A binder for this site on an asparaginase from Alphaproteobacteria faces a mixed chemical surface. Nonpolar side chains on the target's loops lie among charged residues and backbone groups, so covering the former risks stripping water from the latter without offering new partners.

Target sequence: MESVHVIITGGTIDSSYSPAEETARPNEYTVIPTYLMEKIKPYPALSFETICMLDSGDITDGIRNQIAEAIRKSQSRKIVITHGTNTMQKTAEYLAALPDVVQKTVILTGAMIPIKEFAMSDGGFNLGFALAEALSRPAGVYVCMNACTFPAGCVTKNFAAGRFEGLSS

Starting minibinder, 74 residues: MRSKEELKKLIEKLFKEIKELFKKFVKSKDEKEKKEIKKKILEKLEKIDEYVKEGKMKAGEVPPSYGGYLFGIQ

Modelled complex:
């Protein structure tokens, strides 16, 4: 069974509600490995690497380069990145511009609702979908949200519908 | 036709308004008031989508959003 390397950057999927700030904020520590390994127990082999725990608006090109280096160093050819939704496409486009990175299958995903505190989170659904797509898609960079796979640069967020949609569809 | 920079300023203003509406939504105990706040938030989100389309904005060009409203009203 081919392995998947999960790179963690934060975002709402890895957040908790902050009453003081009246919004979701990234947790101090990721819940993704515990969620996947202890609750979901998927058959594919997984490895985990945390780059940061940030809202997507705080992700810099320096951090995007760290993500790229993690992809390069991984022995896995299948990568899933958890990322906040607002700049997810920007990171996808950054990675898709790198000739060596596009030789692997790289999936970015996230959530609109945090996993930890919300039984009705979309995070588990998106993680499961992204893992399946990582194992089946050809090399390239993709965004997986809302049960859809979008090539990098072909997606935008529909704020009123609360979901991603294709640009060229 | 508005410039992309003018549209970004309008979007930023709408997100600030949505943030303030969401604060009222969370604190409200009146179901009628909550319903009206959700309607106002949705109308402003629709306007943001219109401005994004008008400006042909890529995801990285859209001003940062306040995402907490999504799980609080959906």
């Amino acid at each position: 069974m081919e392995s998947v390397h999960v790179i963690i950057t934060g975002g709402t999927i890895d957040s908790s509600y902050s009453p003081a700030e009246e919004t979701a904020r990234p947790n101090e520590y990721t819940v993704i490995p515990t969620y996947l390994m202890e609750k979901i127990k998927p058959y594919p082999a997984l490895s985990f690497e945390t780059i940061c725990m940030l809202d997507s608006g705080d992700i810099t090109d320096g951090i995007r380069n760290q993500i790229a280096e993690a992809i390069r160093k991984s022995q896995s050819r299948k990568i899933v990145i958890t990322h906040g939704t607002n700049t997810m496409q920007k990171t996808a486009e950054y990675l898709a511009a790198l000739p060596d990175v596009v030789q692997k299958t790289v999936i970015l995903t996230g959530a609109m609702i945090p996993i930890k505190e919300f039984a009705m989170s979309d995070g588990g659904f998106n993680l499961g979908f992204a893992l399946a797509e990582a194992l089946s898609r050809p090399a390239g960079v993709y965004v997986c949200m809302n049960a859809c796979t979008f090539p990098a640069g072909c997606v935008t967020k529909n704020f009123a519908a609360g979901r991603f949609e294709g640009l060229s569809s | 036709m508005r410039s992309k920079e003018e549209l970004k300023k309008l979007i930023e203003k709408l997100f600030k308004e949505i943030k303030e509406l969401f604060k009222k939504f969370v604190k409200s105990k009146d179901e009628k008031e909550k319903k009206e706040i959700k309607k106002k938030i949705l109308e402003k989100l629709e306007k943001i989508d219109e401005y994004v389309k008008e400006g042909k904005m890529k995801a990285g060009e859209v001003p940062p959003s306040y995402g907490g409203y999504l799980f609080g009203i959906q």

All structures and outcomes here are computational predictions, with nothing measured experimentally.

Initially, binder Phe15 in the first helix, Leu45, Ile48 and Asp49 in the second, and Val62 in the C-terminal loop surround target Phe159. Further along that loop, Phe71 rests on target Ala24, Ile113, Pro114 and Phe118. Each variant is made from, and compared with, the running best.

## Variant 1

Phenylalanine in place of Leu42, with valine in place of both Glu46 and Ala59, comes out behind in the prediction. Originally, the helical Leu42 and Glu46 meet target Ala160, and loop residue Ala59 meets target Gln89. The variant cannot be placed reliably, and no single change can be blamed.

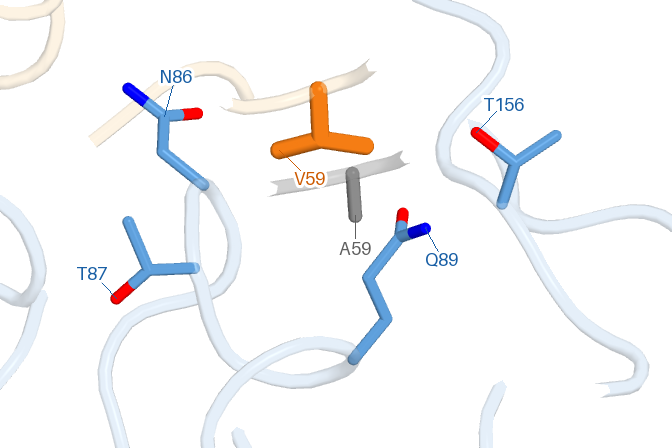
Valine in place of Ala59 near target Asn86, Thr87, Gln89 and Thr156, with the old side chain gray, the new one orange and target residues blue. Only one of the repeated predictions is pictured each time, with dashes for its possible hydrogen bonds; only those that persist from model to model count as bonds in the text.

## Variant 2

Valine in place of Phe15 is predicted to destabilize the complex. The original ring lies against target Phe159. Valine may be too short to reach it from the first helix, although the new geometry is uncertain.

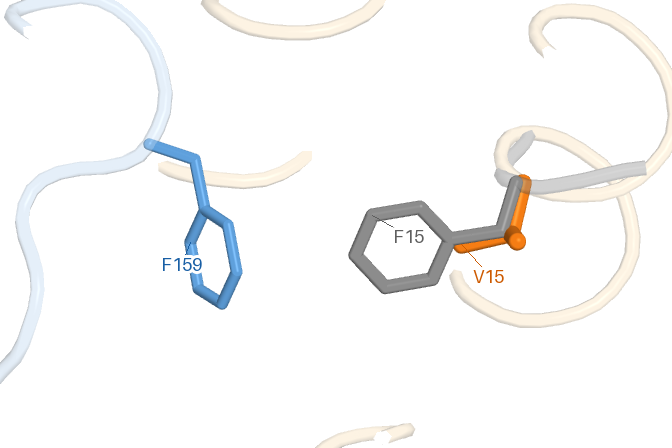
Valine in place of Phe15, laid onto the earlier design's pose beside target Phe159.

## Variant 3

Leucine in place of Val26 is predicted to be neutral and is not kept. Val26, in the first helix, only grazes target Tyr17. No dependable arrangement emerges for the variant, but so marginal a contact plausibly matters little.

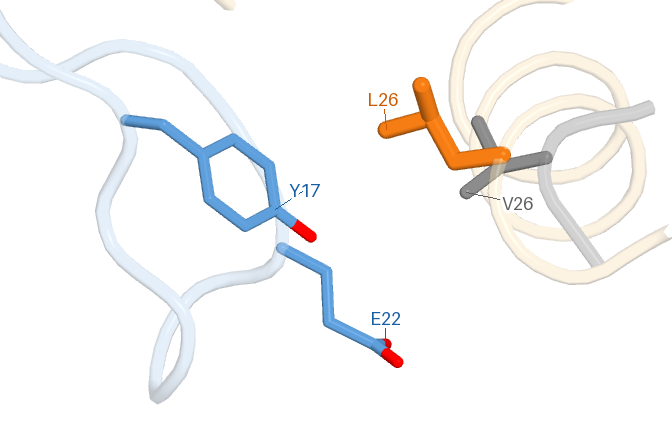
Leucine in place of Val26, with target Tyr17 and Glu22.

## Variant 4

With threonine in place of Leu42, the modelled interaction stays about the same, and leucine is retained. Tolerance of a smaller, polar residue suggests that leucine's contact with target Ala160 contributes little, though threonine's own contacts are unresolved.

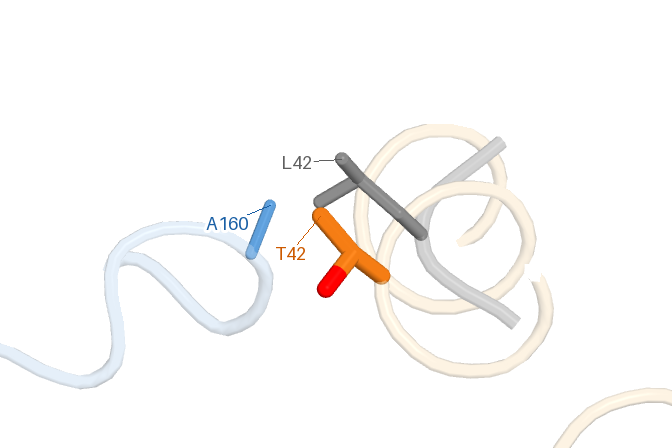
Threonine in place of Leu42, beside target Ala160.

## Variant 5

Isoleucine in place of Val62 and methionine in place of Phe71 are together predicted to be deleterious. These loop positions originally touch target Phe159 and the patch around target Ile113, respectively. Flexible methionine may cover that patch less well than a ring, but the changes are not separated and the pose is doubtful.

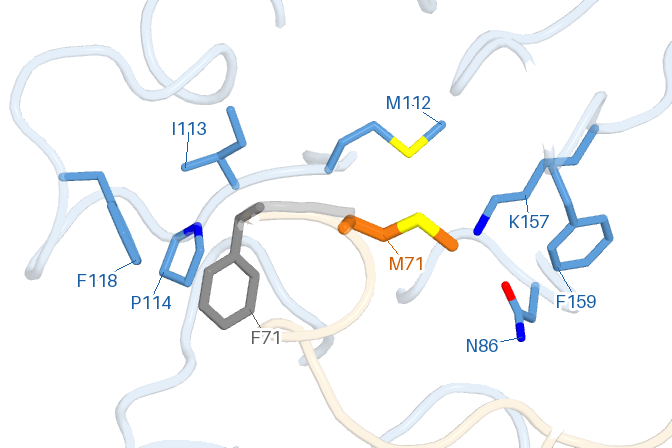
Methionine in place of Phe71, with target residues including Ile113, Pro114 and Phe118.

## Variant 6

With proline in place of Leu45 and isoleucine in place of Glu46, the modelled interaction gets weaker. Both original residues touch target Ala160, and Leu45 also meets target Phe159. Proline lacks the amide hydrogen that a helix uses and may distort this segment, although there is no trustworthy pose to confirm it.

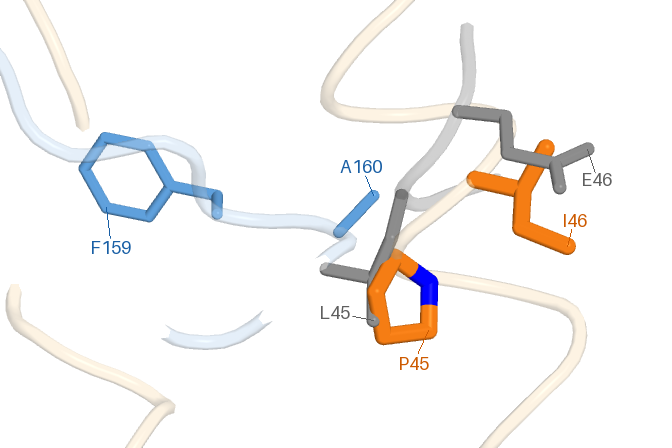
Proline in place of Leu45 and isoleucine in place of Glu46, near target Phe159 and Ala160.

## Variant 7

Tryptophan in place of Phe15, arginine in place of Lys58 and tyrosine in place of Phe71 come out ahead in the prediction, replacing the starting design as the running best.

Trp15 keeps the contact with target Phe159, using a larger ring system. In the loop, Arg58 forms a salt bridge with target Glu93, where lysine had no lasting partner. Tyr71 leaves the earlier patch for target Met112, Phe159 and Gly162, and hydrogen-bonds to the Phe159 backbone, which a phenylalanine side chain cannot do. The binder also shifts, bringing its Tyr69 against target Ser16 and Tyr17, with a hydrogen bond to the latter's backbone. Any of these effects could contribute.

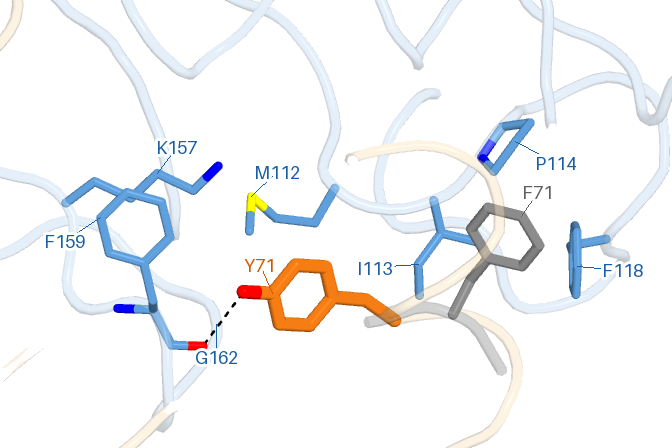
Tyrosine in place of Phe71, with target residues including Met112, Phe159 and Gly162.

## Variant 8

Tryptophan in place of Arg58, lysine in place of Gly60 and valine in place of Gly72 are predicted to destabilize the complex. Trp58 lies against target Gly153 and Leu167, while Lys60 takes over the salt bridge to target Glu93. Val72 settles on target Ile113 and Phe118, which glycine only skimmed, and binder Tyr69 loses target Glu117. The new contacts may not repay the loss of arginine or of glycine's backbone freedom.

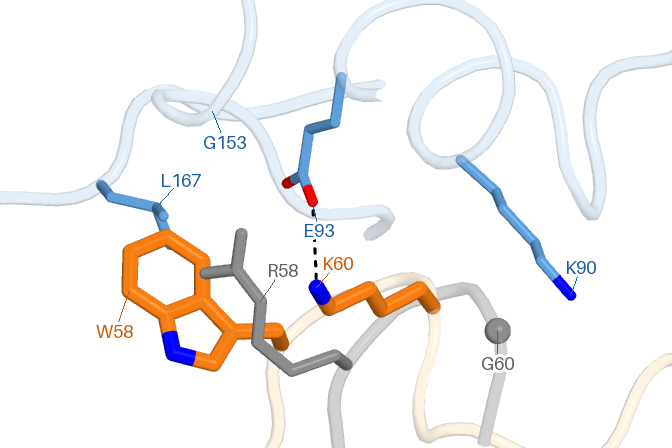
Tryptophan in place of Arg58 and lysine in place of Gly60, with target Lys90, Glu93, Gly153 and Leu167.

## Variant 9

Glutamine in place of Ile48 comes out far behind in the prediction. Isoleucine presses on target Phe159 from the second helix, whereas the variant has no well-defined placement. A polar amide is probably costly to bury beside that ring.

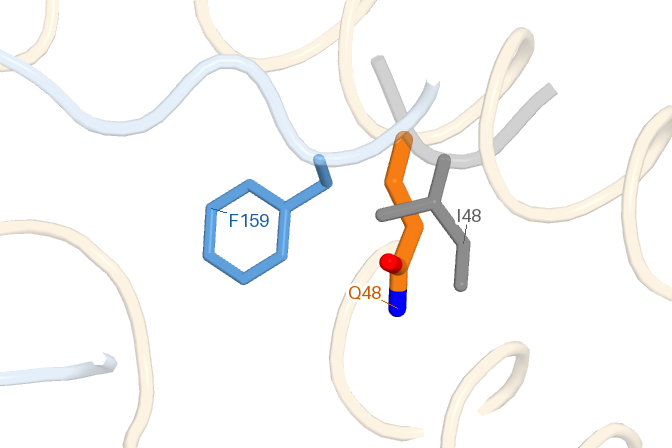
Glutamine in place of Ile48, beside target Phe159.

## Variant 10

Arginine in place of Glu46, glycine in place of Asp49 and histidine in place of Gln74 make the modelled interaction much weaker. Glu46 touches target Ala160, Asp49 hydrogen-bonds to the backbone of target Phe159 and Ala160, and Gln74 has no regular partner. The new pose is unreliable, but glycine cannot supply those side-chain bonds, making it a likely contributor.

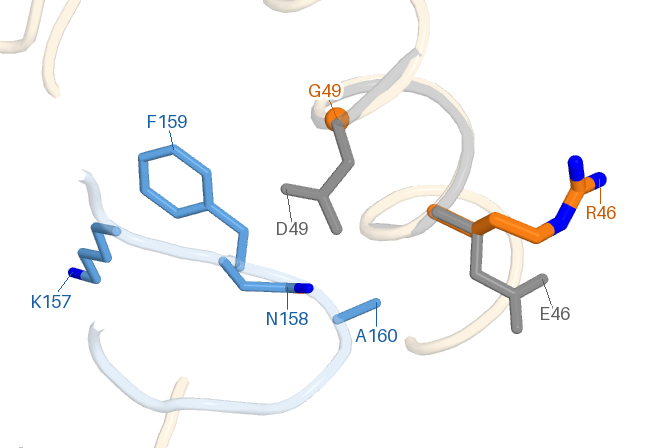
Glycine in place of Asp49 and arginine in place of Glu46, laid onto the earlier design's pose near target Lys157 through Ala160.

## Variant 11

Tryptophan in place of Leu45 with methionine in place of Tyr71 is predicted to be strongly deleterious. Tryptophan may crowd the space that leucine fills against target Phe159 and Ala160, and methionine lacks the hydroxyl that bonds to the target backbone. Without a credible pose, both explanations remain tentative.

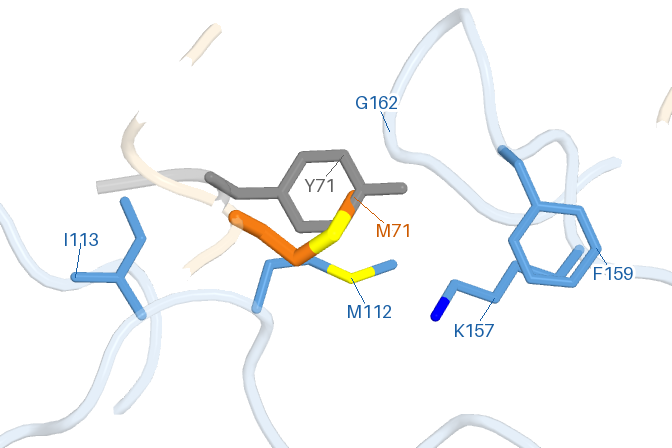
Methionine in place of Tyr71, with target Met112, Ile113, Lys157, Phe159 and Gly162.

## Variant 12

Aspartate in place of Glu61 is predicted to stabilize the complex and is carried forward. Neither residue contacts the target persistently, so the shorter side chain may act through loop shape. Binder Ala59 gains a backbone hydrogen bond to target Thr156 and packing against target Lys157 and Phe159. Meanwhile, binder Val62, Ser65 and Tyr69 lose contacts with target Phe159, Asn86 and Ser16, respectively.

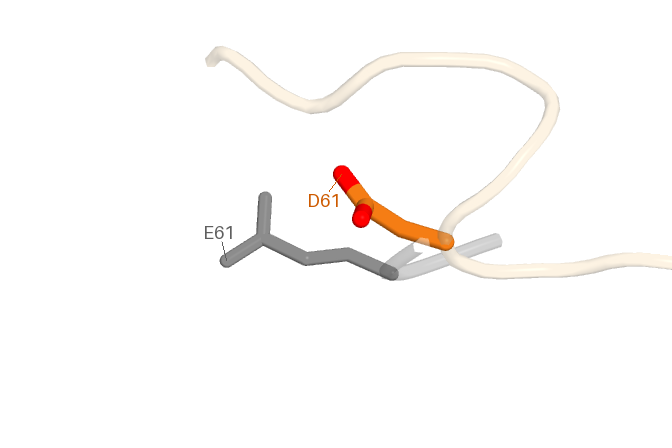
Aspartate in place of Glu61, with no target residue close enough to be drawn.

## Variant 13

Arginine in place of Lys19, proline in place of Leu45 and glutamate in place of Tyr71 fall far behind in the prediction. Lys19, in the first helix, has no consistent target contact to lose. Proline again threatens the second helix, and glutamate substitutes a charge for a ring lying against target Met112, Lys157 and Gly162. Either could be responsible, as the new contacts are undetermined.

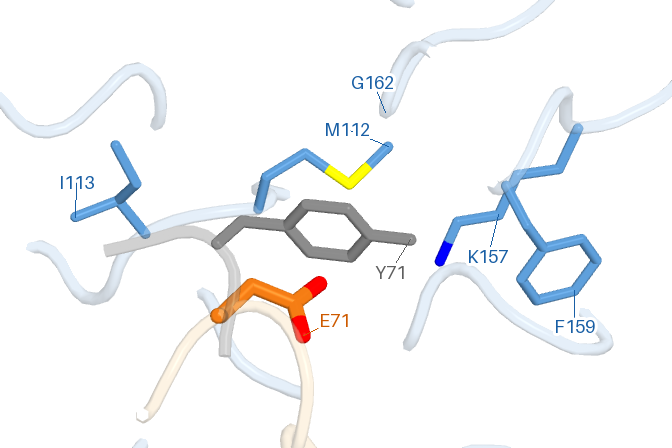
Glutamate in place of Tyr71, with target residues including Met112, Lys157 and Phe159.

## Variant 14

With alanine in place of Pro63, the modelled interaction gets weaker. This loop position trades target Thr87 for Asn86 and Phe159. Binder Pro64 exchanges packing against target Asn86 for a backbone hydrogen bond to it, while binder Ala59 loses its bond to target Thr156. In this sequence, the rearrangement apparently costs more than it returns.

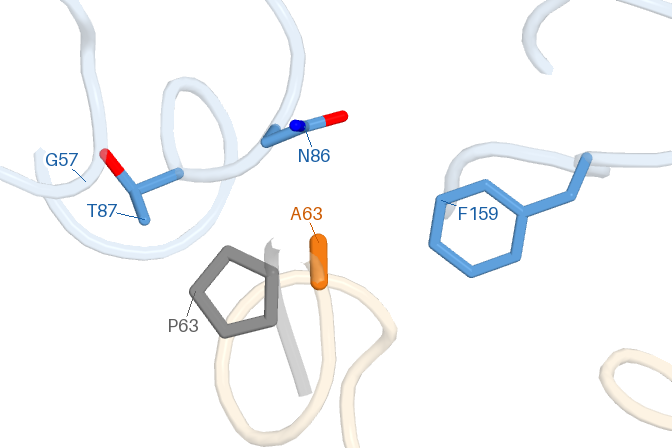
Alanine in place of Pro63, with target Gly57, Asn86, Thr87 and Phe159.

## Variant 15

Asparagine in place of Gly68, phenylalanine in place of Tyr69 and leucine in place of Gly72 are predicted to be beneficial, and all enter the running best.

Asn68 makes only glancing contacts, giving up glycine's backbone bond to target Thr12. Position 69 moves from target Tyr17, Ala24 and Phe118 to Thr23, while Leu72 takes up Tyr17. Binder Gly67 gains a backbone bond to target Thr23, and binder Tyr71 reaches target Ile113. Target Glu22 gains packing from binder Lys19 but loses a salt bridge with binder Lys27. The gain may reflect a collective repacking of the loop.

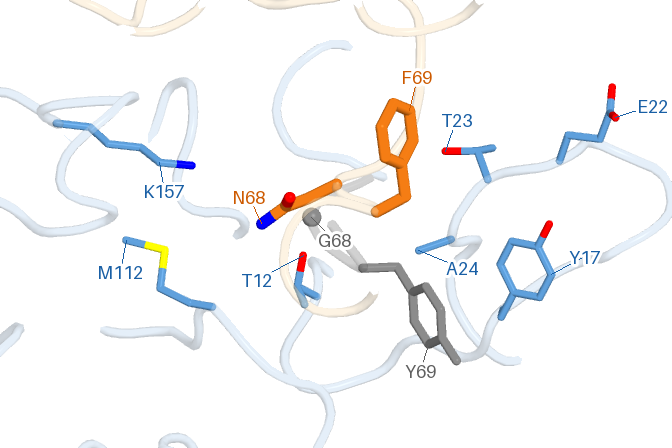
Phenylalanine in place of Tyr69 and asparagine in place of Gly68, with target residues including Thr12, Tyr17, Thr23 and Ala24.

## Variant 16

Arginine in place of Lys23 with alanine in place of Pro63 comes out ahead in the prediction and becomes the running best.

Arg23, in the first helix, preserves lysine's packing and salt bridge with target Glu22. Ala63 again trades target Thr87 for Asn86 and Phe159. The backbone of binder Asn68 now bonds to target Thr23 and Ala24, and binder Arg58 meets target Lys90, while binder Ala59, Gly60 and Gly67 lose backbone bonds to the target. Since Ala63 alone is unfavorable in variant 14, either arginine outweighs it or the altered sequence accommodates it better.

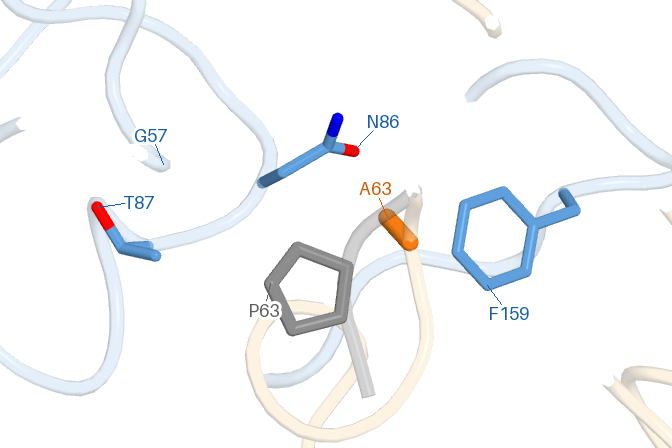
Alanine in place of Pro63, near target Gly57, Asn86, Thr87 and Phe159.

## Variant 17

Phenylalanine in place of Asp49 is predicted to destabilize the complex severely. The ring touches target Asn158 and Glu165 but cannot hydrogen-bond to the backbone of target Phe159 and Ala160. Binder Ile48 and Arg58 also lose target Phe159 and Lys90, respectively. New backbone bonds from the loop to target Asn86 and Gly57 apparently fail to compensate.

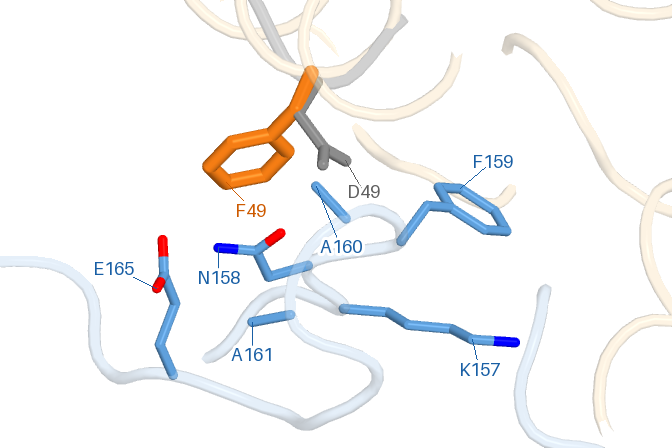
Phenylalanine in place of Asp49, with target Lys157 through Ala161 and Glu165.

## What the predictions favor

Variant 16 is the overall best, far ahead of the start in the prediction and with a confidently modelled interface. It combines the changes of variants 7, 12, 15 and 16.

Final sequence: MRSKEELKKLIEKLWKEIKELFRKFVKSKDEKEKKEIKKKILEKLEKIDEYVKEGKMRAGDVAPSYGNFLYLIQ

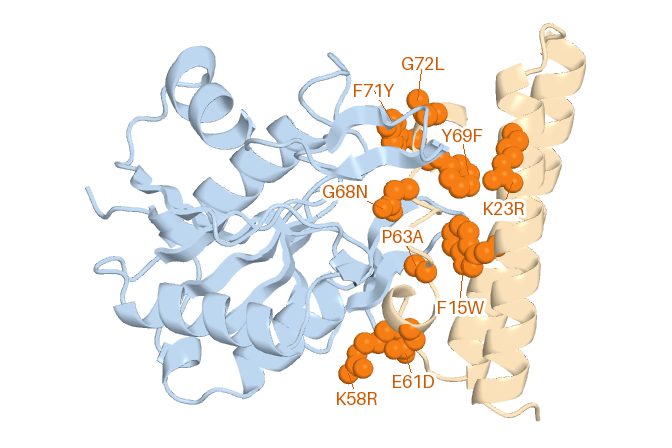
The whole final complex, with the target pale blue, the binder pale orange and side chains that differ from the start as orange spheres.

The predictions favor enclosing the ring of target Phe159 while satisfying the adjacent backbone. On the binder, this means an aromatic residue at 15, aliphatic residues at 45 and 48, and aspartate as a hydrogen-bond acceptor at 49. Single changes support the choices at 15, 48 and 49, whereas the case for Leu45 rests on combinations.

A second nonpolar region appears to suit a ring at binder position 71 and leucine at 72. In the final model, Tyr71 lies on target Ala24, Ile113, Pro114 and Phe118 without its earlier hydrogen bond, and Leu72 covers target Tyr17 and Phe118. Binder Arg23 and Arg58 complement target Glu22 and Glu93, while the loop backbone supplies further hydrogen bonds. Loop changes are best judged in context, since even Asp61 matters without a lasting contact.

The predictions disfavor a small residue at 15, a polar one at 48 and loss of the carboxylate at 49. With less certainty, they also argue against proline or tryptophan at 45 and against removing the ring at 71.